The target is a bacterial SPASM domain-containing protein, possibly just one of its domains: MVLGDPATEYPSLYRHSNLLDHHPVSAVVPVRPGFLKAVKVAVSLDFAVRLDIGQPDPLLIEELLATLDFYLHQPSVGQPIEFFHGTLLGFYHDQPLSLWTVLGEEPQAVRFVADDGVESGYGRLATTDFAPTIEPMADFESLLDRVLATAQECRNCEFLHSCSGYFKWPLADYDCAGVKRVFGQVRTAALDLRRDIEAARA

The starting binder is a nanobody, numbered sequentially along its chain: EVQLVESGGGLVQPGGSLRLSCTASGMFSGAIAMGWYRQAPGNQRELAATIFRGGFKIYADSVKGRFTISRDKNTVYLQMNSLKPEDTAVYYCHLSLFPGGTTSTSYWGQGTQVTVSS

Predicted complex (target, then binder):
């Protein structure tokens, strides 16, 4: 189930909550001003959540950090909240998963169908500004090489293996300072949790 | 404060089964992980199984394929099948939560004895 504007569309989750009685359902929540309320409602109804993050501005970074705080501290979260869940586990195991994989946008593993019925593997990369010059987009490593060729920030980024250049699309000059704060807090939580769980053997 | 109430321990023959349960209650600010540790006499306490928020599970190598962890809200279960004498231990319910920020805190049950007679 995909929300458009989370601040105004979150009530639709109540209309579809009966679907959860029979099988698990994911709510895709766009990261736009006010999205935290939609996440809280989705969690209260036991939806899995997938954040459609885009390239958040500094105010949205603060709301993302508040949403991470909610994720870490909310009792009874029975379903994942992605970006956070897969990233946390990646840091916990010291085996990072690419954010493209965590968010279900990995080109070689996922197909997208446009309104005209044309199938692609590009997802967020299928905008007019990034209309594929590479078809098929089955070579994720080639995509990553292109990002790294244009984004020196990624080459020196401590989160390269978790992010894989995800936040450099569609605008390659996006300033990652905010999303690095989010990654840093997730990493701190994961490593502290790992220490706590593994040290509890005494 | 968090209270952990364990049940399901006991005496069983090799090859038998037991099901442990643990319910968390009190001033409970969401557990990121709930699970079971065990301590045999003379040994250090070791992880048996844990389940993360969102359903990801970790098992010790010694119990993989025989133990199954599951969680229903504030209750965690450990289904123990094909029990062996080396599974004899006190089993402790454990949870980790973030009371605030990114620092985790552990809580422990009082333990329940599992004895597998040889």
């Amino acid at each position: 189930m995909v929300l458009g504007d989370p601040a105004t569309e979150y009530p639709s989750l109540y209309r579809h909550s009966n679907l959860l009685d029979h099988h698990p359902v994911s709510a895709v929540v766009p990261v736009r001003p006010g999205f935290l309320k939609a996440v809280k409602v989705a969690v209260s109804l036991d939806f899995a959540v997938r954040l459609d993050i885009g390239q958040p501005d500094p105010l949205l970074i603060e709301e993302l950090l508040a949403t991470l705080d909610f994720y870490l501290h909310q009792p009874s979260v029975g379903q994942p909240i992605e970006f956070f869940h897969g990233t946390l586990l990646g840091f916990y195991h010291d085996q990072p998963l690419s954010l493209w994989t965590v968010l279900g946008e990995e080109p070689q593993a996922v197909r997208f169908v446009a309104d005209d019925g044309v199938e692609s593997g590009y997802g967020r990369l299928a905008t007019t500004d990034f209309a594929p010059t590479i078809e098929p987009m089955a070579d994720f490593e080639s995509l990553l090489d292109r990002v790294l060729a244009t984004a020196q920030e990624c080459r020196n980024c401590e989160f390269l293996h978790s992010c894989s250049g995800y936040f450099k699309w569609p605008l390659a000059d996006y300033d990652c300072a905010g999303v690095k704060r989010v990654f840093g807090q997730v990493r701190t939580a994961a490593l502290d949790l790992r220490r706590d769980i593994e040290a509890a053997r005494a | 404060e968090v209270q952990l109430v364990e049940s399901g321990g006991g005496l069983v023959q090799p090859g038998g089964s037991l099901r442990l349960s643990c319910t968390a209650s009190g001033m409970f600010s969401g557990a990121i992980a709930m699970g079971w540790y065990r301590q045999a006499p003379g040994n250090q306490r070791e992880l048996a199984a844990t389940i993360f928020r969102g359903g990801f599970k970790i098992y010790a190598d010694s119990v993989k394929g025989r133990f199954t962890i599951s969680r229903d809200k504030n209750t965690v279960y450990l289904q123990m099948n094909s029990l062996k004498p080396e599974d004899t231990a006190v089993y402790y319910c454990h949870l980790s939560l973030f009371p605030g920020g990114t620092t985790s805190t552990s809580y422990w049950g009082q333990g329940t004895q599992v004895t597998v007679s040889s």

All structures and binding effects described here come from prediction, and none has been measured.

## Candidate 1

What happens if the binder's CDR3 loop takes Ser96 to Phe and Gly101 to Asn? Ser96 grazes target Leu193, Asp196 and Ile197, while the Gly101 backbone hydrogen-bonds to target His73.

Result: The candidate is predicted to bind far more weakly and cannot be placed reliably. The ring may be too large, or the loop may need glycine's flexibility. The starting design remains the template, the best design so far.

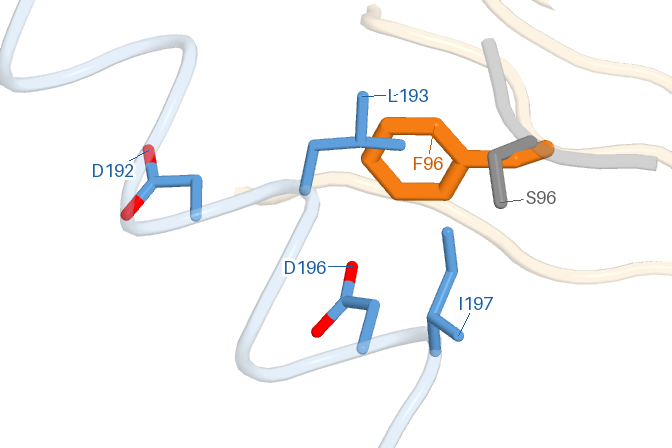
Ser96 to Phe beside target Leu193, Asp196 and Ile197, with the old side chain gray, the new one orange and the target blue. In every panel, a dashed line is a polar contact in that particular model; the discussion ignores those that don't recur across predictions.

## Candidate 2

How does CDR2 respond to Gly54 to Arg with Ile58 to Ala? Gly54 brushes target residues 78–80 and His85, and Ile58 rests against target Tyr92.

Result: It badly underperforms in silico, with no dependable pose. Alanine probably gives up the Tyr92 contact, and arginine may lack room.

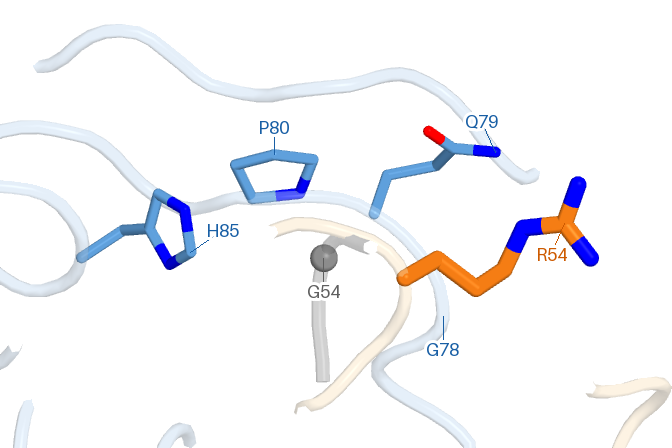
Gly54 to Arg near target Gln79, Pro80 and His85.

## Candidate 3

What about Gly54 to Tyr, at that same lightly touching position, with Ser104 to Tyr? Ser104, in CDR3, hydrogen-bonds to target Asp192 through backbone and side chain, and lies against Leu193.

Result: By the model, binding is much less likely, and the pose is uncertain. Either ring could crowd a site that held a small residue.

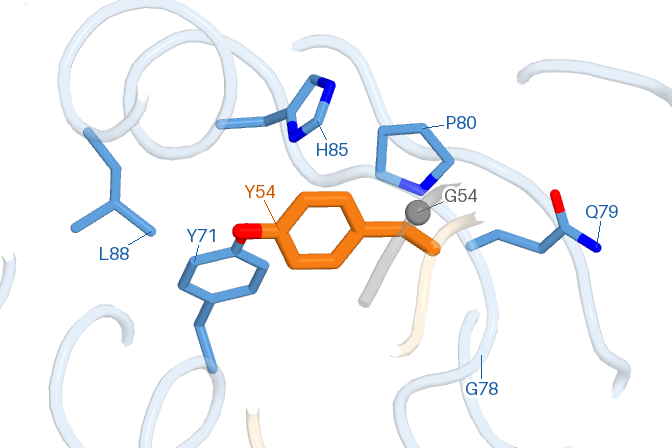
Gly54 to Tyr near target Tyr71, Pro80 and His85.

## Candidate 4

How does the binder fare with Arg53 to Ser and Phe56 to His, both in CDR2? Arg53 hydrogen-bonds to the target backbone at Tyr71 and Gln74 and contacts Tyr71 and Val77. Phe56 leans on target Leu89 and His93.

Result: The pair is predicted to destabilize the complex severely, leaving no trustworthy pose. Serine probably lacks arginine's reach, and histidine is a more polar partner for Leu89.

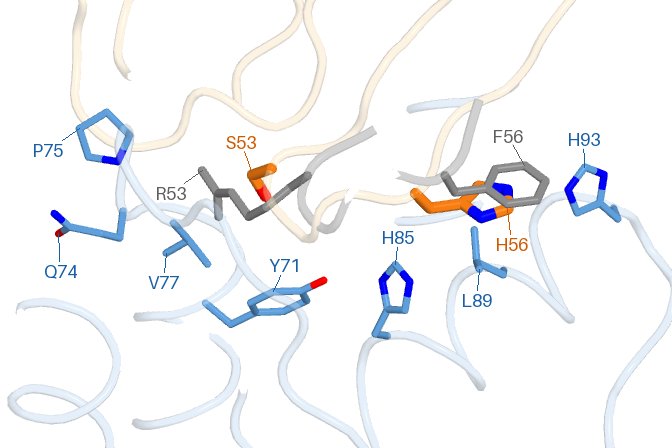
Arg53 to Ser and Phe56 to His, with target Tyr71, Gln74, Leu89 and His93.

## Candidate 5

What follows from Arg53 to Trp with Ser104 to His? The old residues hydrogen-bond to the target's Tyr71 and Gln74 backbone and to its Asp192, respectively.

Result: Predicted binding is far weaker, and no clear arrangement emerges. Rigid rings may be unable to reproduce those bonds.

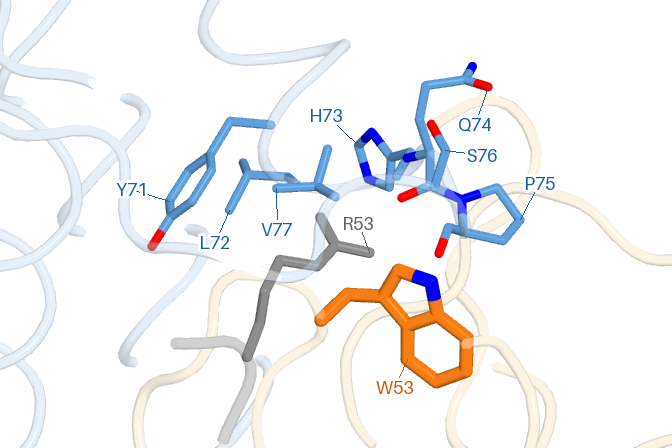
Arg53 to Trp beside target Tyr71, Gln74 and Val77.

## Candidate 6

What is the effect of Ile58 to Thr and Phe98 to Leu? Ile58 touches target Tyr92. Phe98, in CDR3, sits against target Leu72 and Ala189, its backbone hydrogen-bonded to His73.

Result: The model finds this candidate far less likely to bind and settles on no pose. Both substitutions remove nonpolar surface, which may loosen the fit.

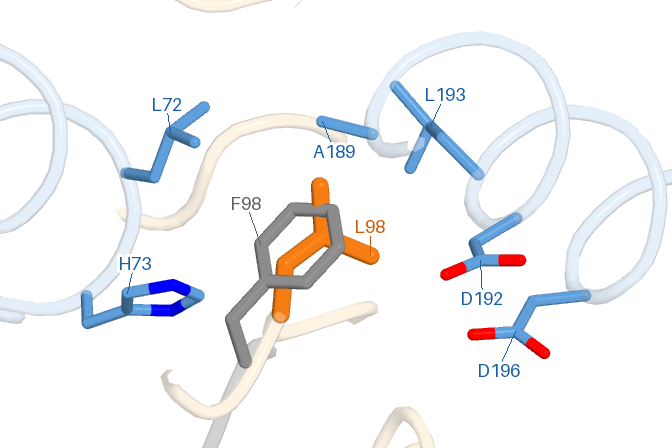
Phe98 to Leu near target Leu72, His73 and Ala189.

## Candidate 7

And if Phe98 to Leu comes with Thr103 to Asn instead? Phe98 holds the contacts just described, while Thr103, also in CDR3, only skims target Asp192.

Result: This candidate underperforms the template in silico. Leu98 touches target Leu72, Ala189 and Leu193, but Asn103 finds no lasting partner. The binder gains contacts with target Pro75 and Asp192, yet residues 98 and 101 lose their bonds to His73, and Thr102 leaves Gln185 and Thr188. CDR3 seems to settle differently, at a net cost.

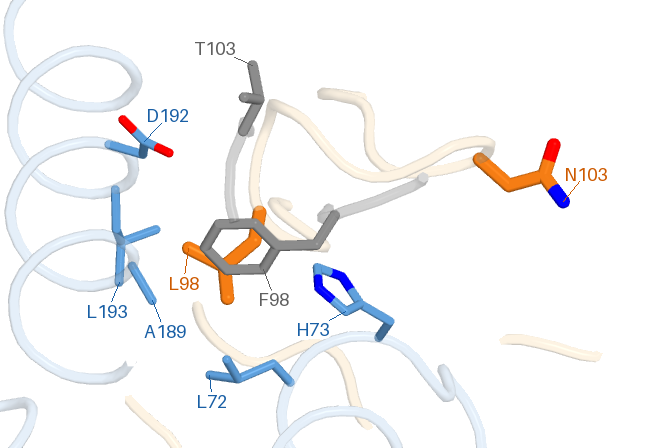
Phe98 to Leu and Thr103 to Asn, with target Leu72, His73 and Asp192.

## Candidate 8

What do Gly101 to Tyr and Ser104 to Asp do? In the template, these positions hydrogen-bond to target His73 and Asp192, respectively.

Result: The complex is predicted to be greatly destabilized, with no credible pose. Target Asp192 and Asp196 may repel the aspartate, and tyrosine may distort the loop.

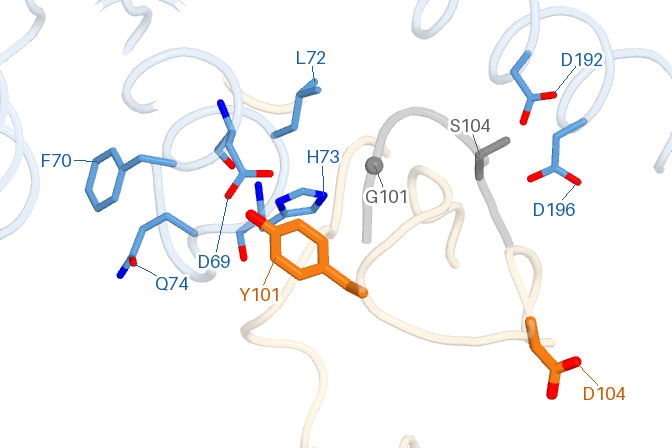
Gly101 to Tyr and Ser104 to Asp, laid onto the template's pose near target His73, Asp192 and Asp196.

## Candidate 9

What comes of Ser96 to Val with Ser104 to Thr? Ser96 lightly touches target Leu193, Asp196 and Ile197, and Ser104 hydrogen-bonds to target Asp192.

Result: The candidate is predicted to bind more tightly and becomes the template. Val96 nestles against target Leu193 and Asp196. Thr104 keeps backbone-mediated bonds to Asp192, adds a hydrogen bond to Asp196, and presses on both and on Leu193. Binder Arg45 also bonds to the target's Ala200 backbone. Small branched side chains probably fill space without crowding, though the credit cannot be divided.

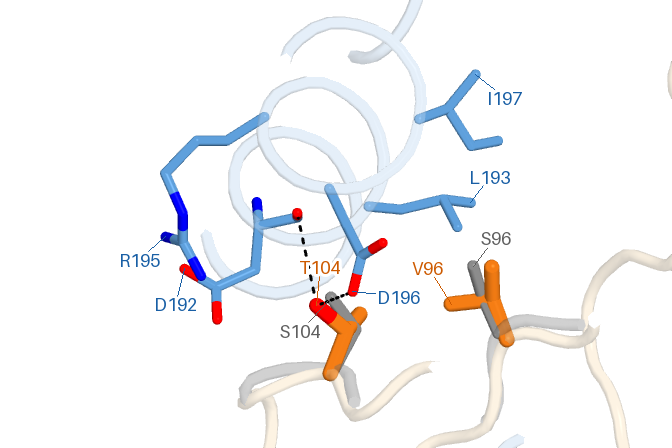
Ser96 to Val and Ser104 to Thr against target Asp192, Leu193 and Asp196.

## Candidate 10

Where do Gly30 to Asn and Thr104 to Gly lead? Gly30, in CDR1, brushes target His73, Gln74 and Pro75, while Thr104 engages target Asp192, Leu193 and Asp196.

Result: Much weaker binding is predicted, and the pose shifts. Asn30 meets target Val77 and CDR3 makes some new contacts, but Gly104 has no stable partner and Val96 leaves target Leu193. Losing threonine plausibly unseats the loop, although Asn30 may contribute.

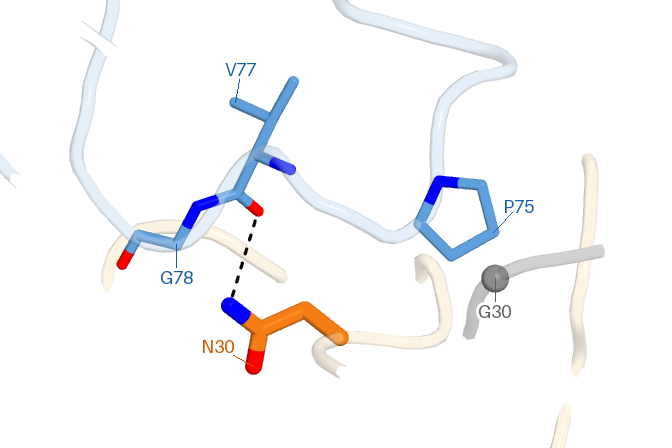
Gly30 to Asn near target Pro75 and Val77, with the old binder laid onto the new pose.

## Candidate 11

How do Ala31 to Leu and Ile32 to Phe play out in CDR1? Ala31 has no consistent target contact, and Ile32 touches target Leu193.

Result: The pair outperforms the template in silico and is carried forward. Leu31 reaches target Ser76, and Phe32 spans Tyr71, Leu88 and Leu193. The Gly30 backbone gains a hydrogen bond to target Gln74, and the binder's framework Asn74 gains one to target Ser76. The larger side chains likely fill unused space, though neither is tested alone.

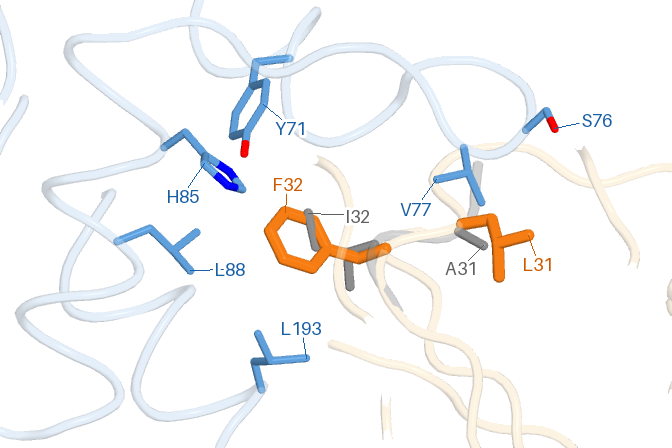
Ala31 to Leu and Ile32 to Phe, with target Tyr71, Ser76, Leu88 and Leu193.

## Candidate 12

What if CDR3 takes Gly100 to Ser and Gly101 to Asp? Gly100 grazes target His73, and the Gly101 backbone hydrogen-bonds to it.

Result: Binding becomes far less likely by the model, which gives no reliable pose. The loop may need a shape that glycine adopts most easily.

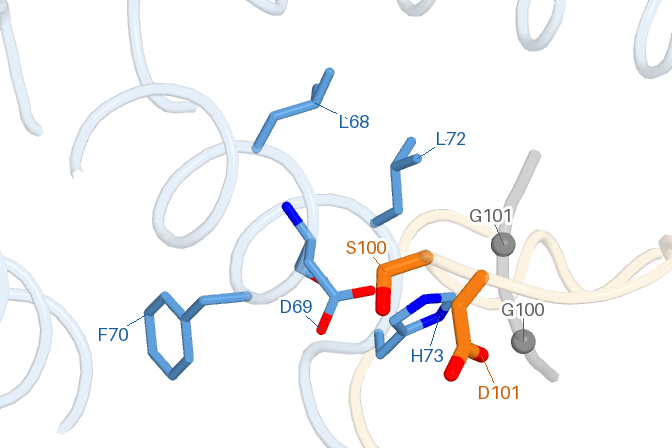
Gly100 to Ser and Gly101 to Asp, laid onto the template's pose near target Asp69 and His73.

## Candidate 13

How does Leu31 to Tyr combine with Gly100 to Leu? Leu31 lies against target Ser76, and Gly100 sits at the edge of target His73.

Result: It falls far short of the template in silico, with its placement unresolved. These light contacts explain little, though added bulk could be responsible.

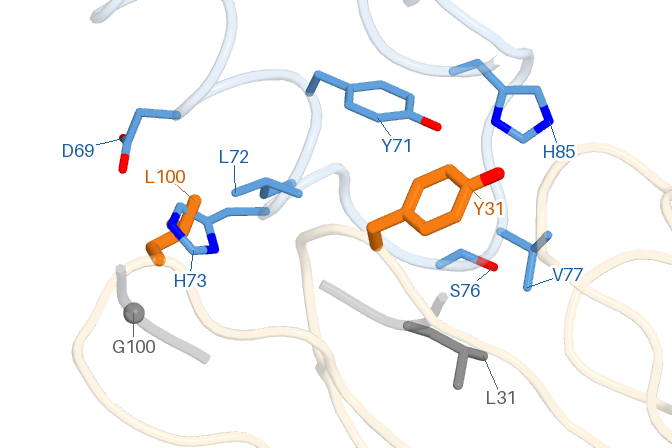
Leu31 to Tyr and Gly100 to Leu, laid onto the template's pose near target His73 and Ser76.

## Candidate 14

What results from Gly30 to Asn with Arg53 to Phe? Gly30 now bonds backbone to backbone with target His73 and Gln74. Arg53 bonds to the target's Tyr71 and Leu72 backbone and, through its own backbone, to His85.

Result: The substitutions are predicted to destabilize the complex sharply, and the pose is doubtful. Phenylalanine's ring cannot donate arginine's hydrogen bonds, and Asn30 may disturb the close backbone approach.

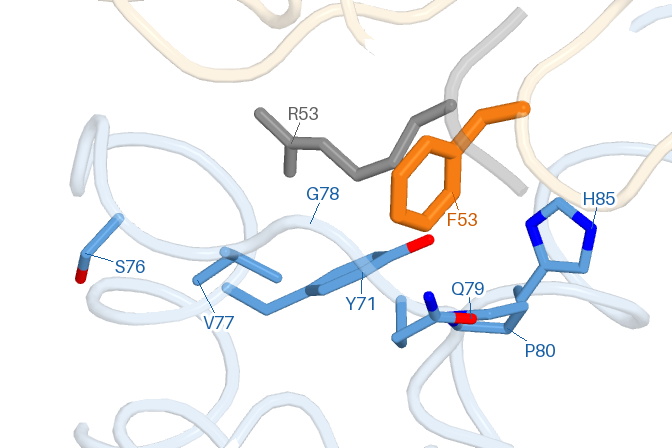
Arg53 to Phe near target Tyr71, Val77 and His85.

## Candidate 15

What about Gly30 to Ala with Ser106 to Asp? Gly30 pairs with the target backbone, and Ser106, in CDR3, hydrogen-bonds to target Asp196.

Result: The candidate is predicted to bind much more weakly, with no settled pose. Asp106 would set like charges together, and even a methyl group may be unwelcome at position 30.

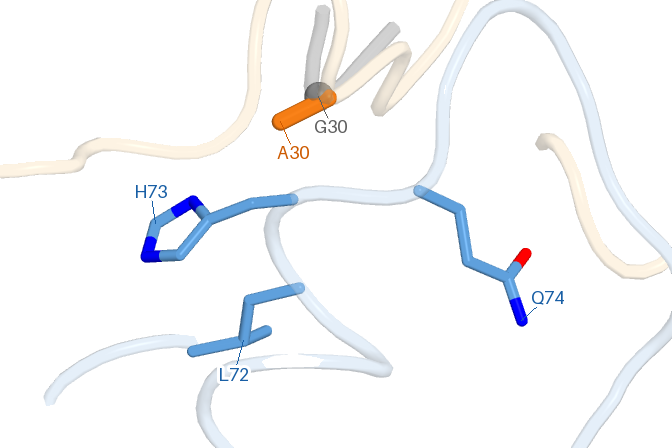
Gly30 to Ala, laid onto the template's pose beside target His73 and Gln74.

## Candidate 16

How does the binder take Gly30 to Asn with Gly101 to Leu? Both glycines hydrogen-bond through their backbones to target His73.

Result: It underperforms heavily in silico and cannot be positioned with confidence. Either new side chain could obstruct the approach to His73.

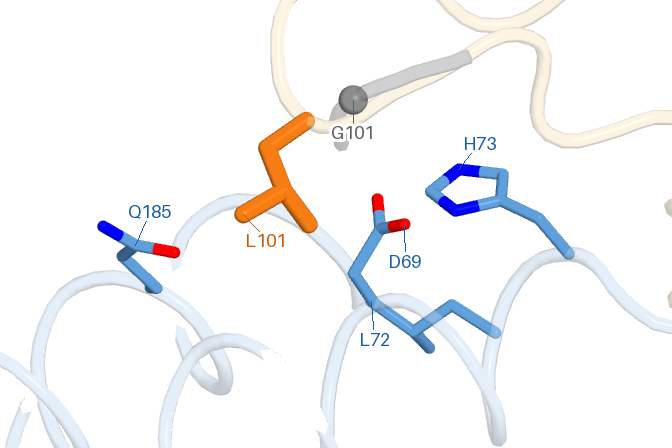
Gly101 to Leu near target Asp69, His73 and Gln185.

## Candidate 17

What do Gly30 to Asp and Thr102 to Val bring? Gly30 bonds to target His73 and Gln74, while Thr102, in CDR3, rests on target Gln185, Thr188 and Ala189.

Result: The model rates binding much less likely and offers no firm pose. Valine closely matches threonine's shape, so the lost glycine is a natural suspect, but the missing hydroxyl could matter too.

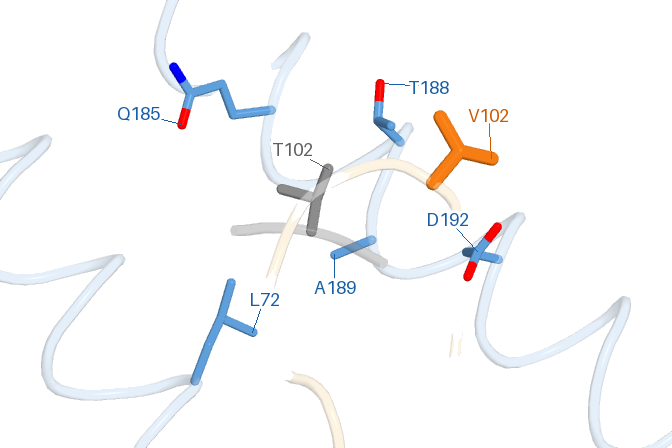
Thr102 to Val, laid onto the template's pose near target Gln185, Thr188 and Ala189.

## What the predictions favor

Candidate 11 is the best overall, carrying Ala31 to Leu, Ile32 to Phe, Ser96 to Val and Ser104 to Thr. It has a confidently modelled interface and is predicted to bind far more tightly than the starting design.

Its sequence is: EVQLVESGGGLVQPGGSLRLSCTASGMFSGLFAMGWYRQAPGNQRELAATIFRGGFKIYADSVKGRFTISRDKNTVYLQMNSLKPEDTAVYYCHLVLFPGGTTTTSYWGQGTQVTVSS

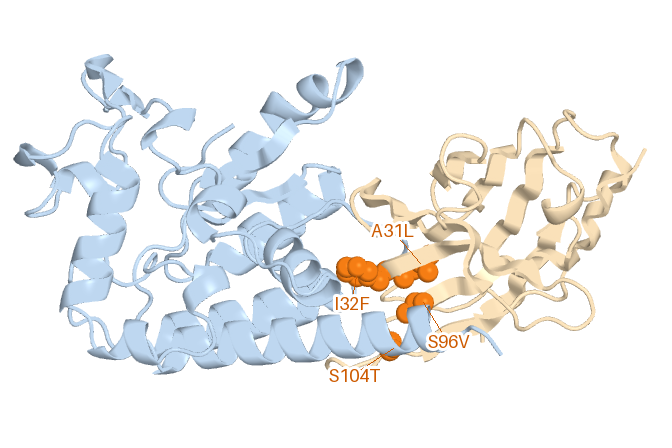
The whole final complex, with the target pale blue, the binder pale orange and the side chains changed from the start as orange spheres.

The predictions favor nonpolar cover for the target's helices. Binder Phe32, Phe52, Phe56, Ile58 and Phe98 supply it across target Tyr71, Leu72, Leu88, Leu89, Tyr92 and Leu193, with Leu31 reaching the loop at Ser76 and framework Tyr37 and Trp108 meeting Ala200. Along the helix bearing target Asp192 and Asp196, compact side chains do best: valine at binder position 96 and hydroxyl-bearing residues at 102, 104 and 106. Around target residues 71–74, the model favors hydrogen bonds from Arg53 and the backbones of Gly30, Phe98 and Gly101.

Because every substitution comes in a pair, the cautions are inferences. They point against replacing the binder's glycines at 30, 54, 100 and 101, giving up Arg53, shrinking Ile58 or Phe98, putting rings at 96 or 104, and placing acidic side chains opposite the target's Asp192 and Asp196.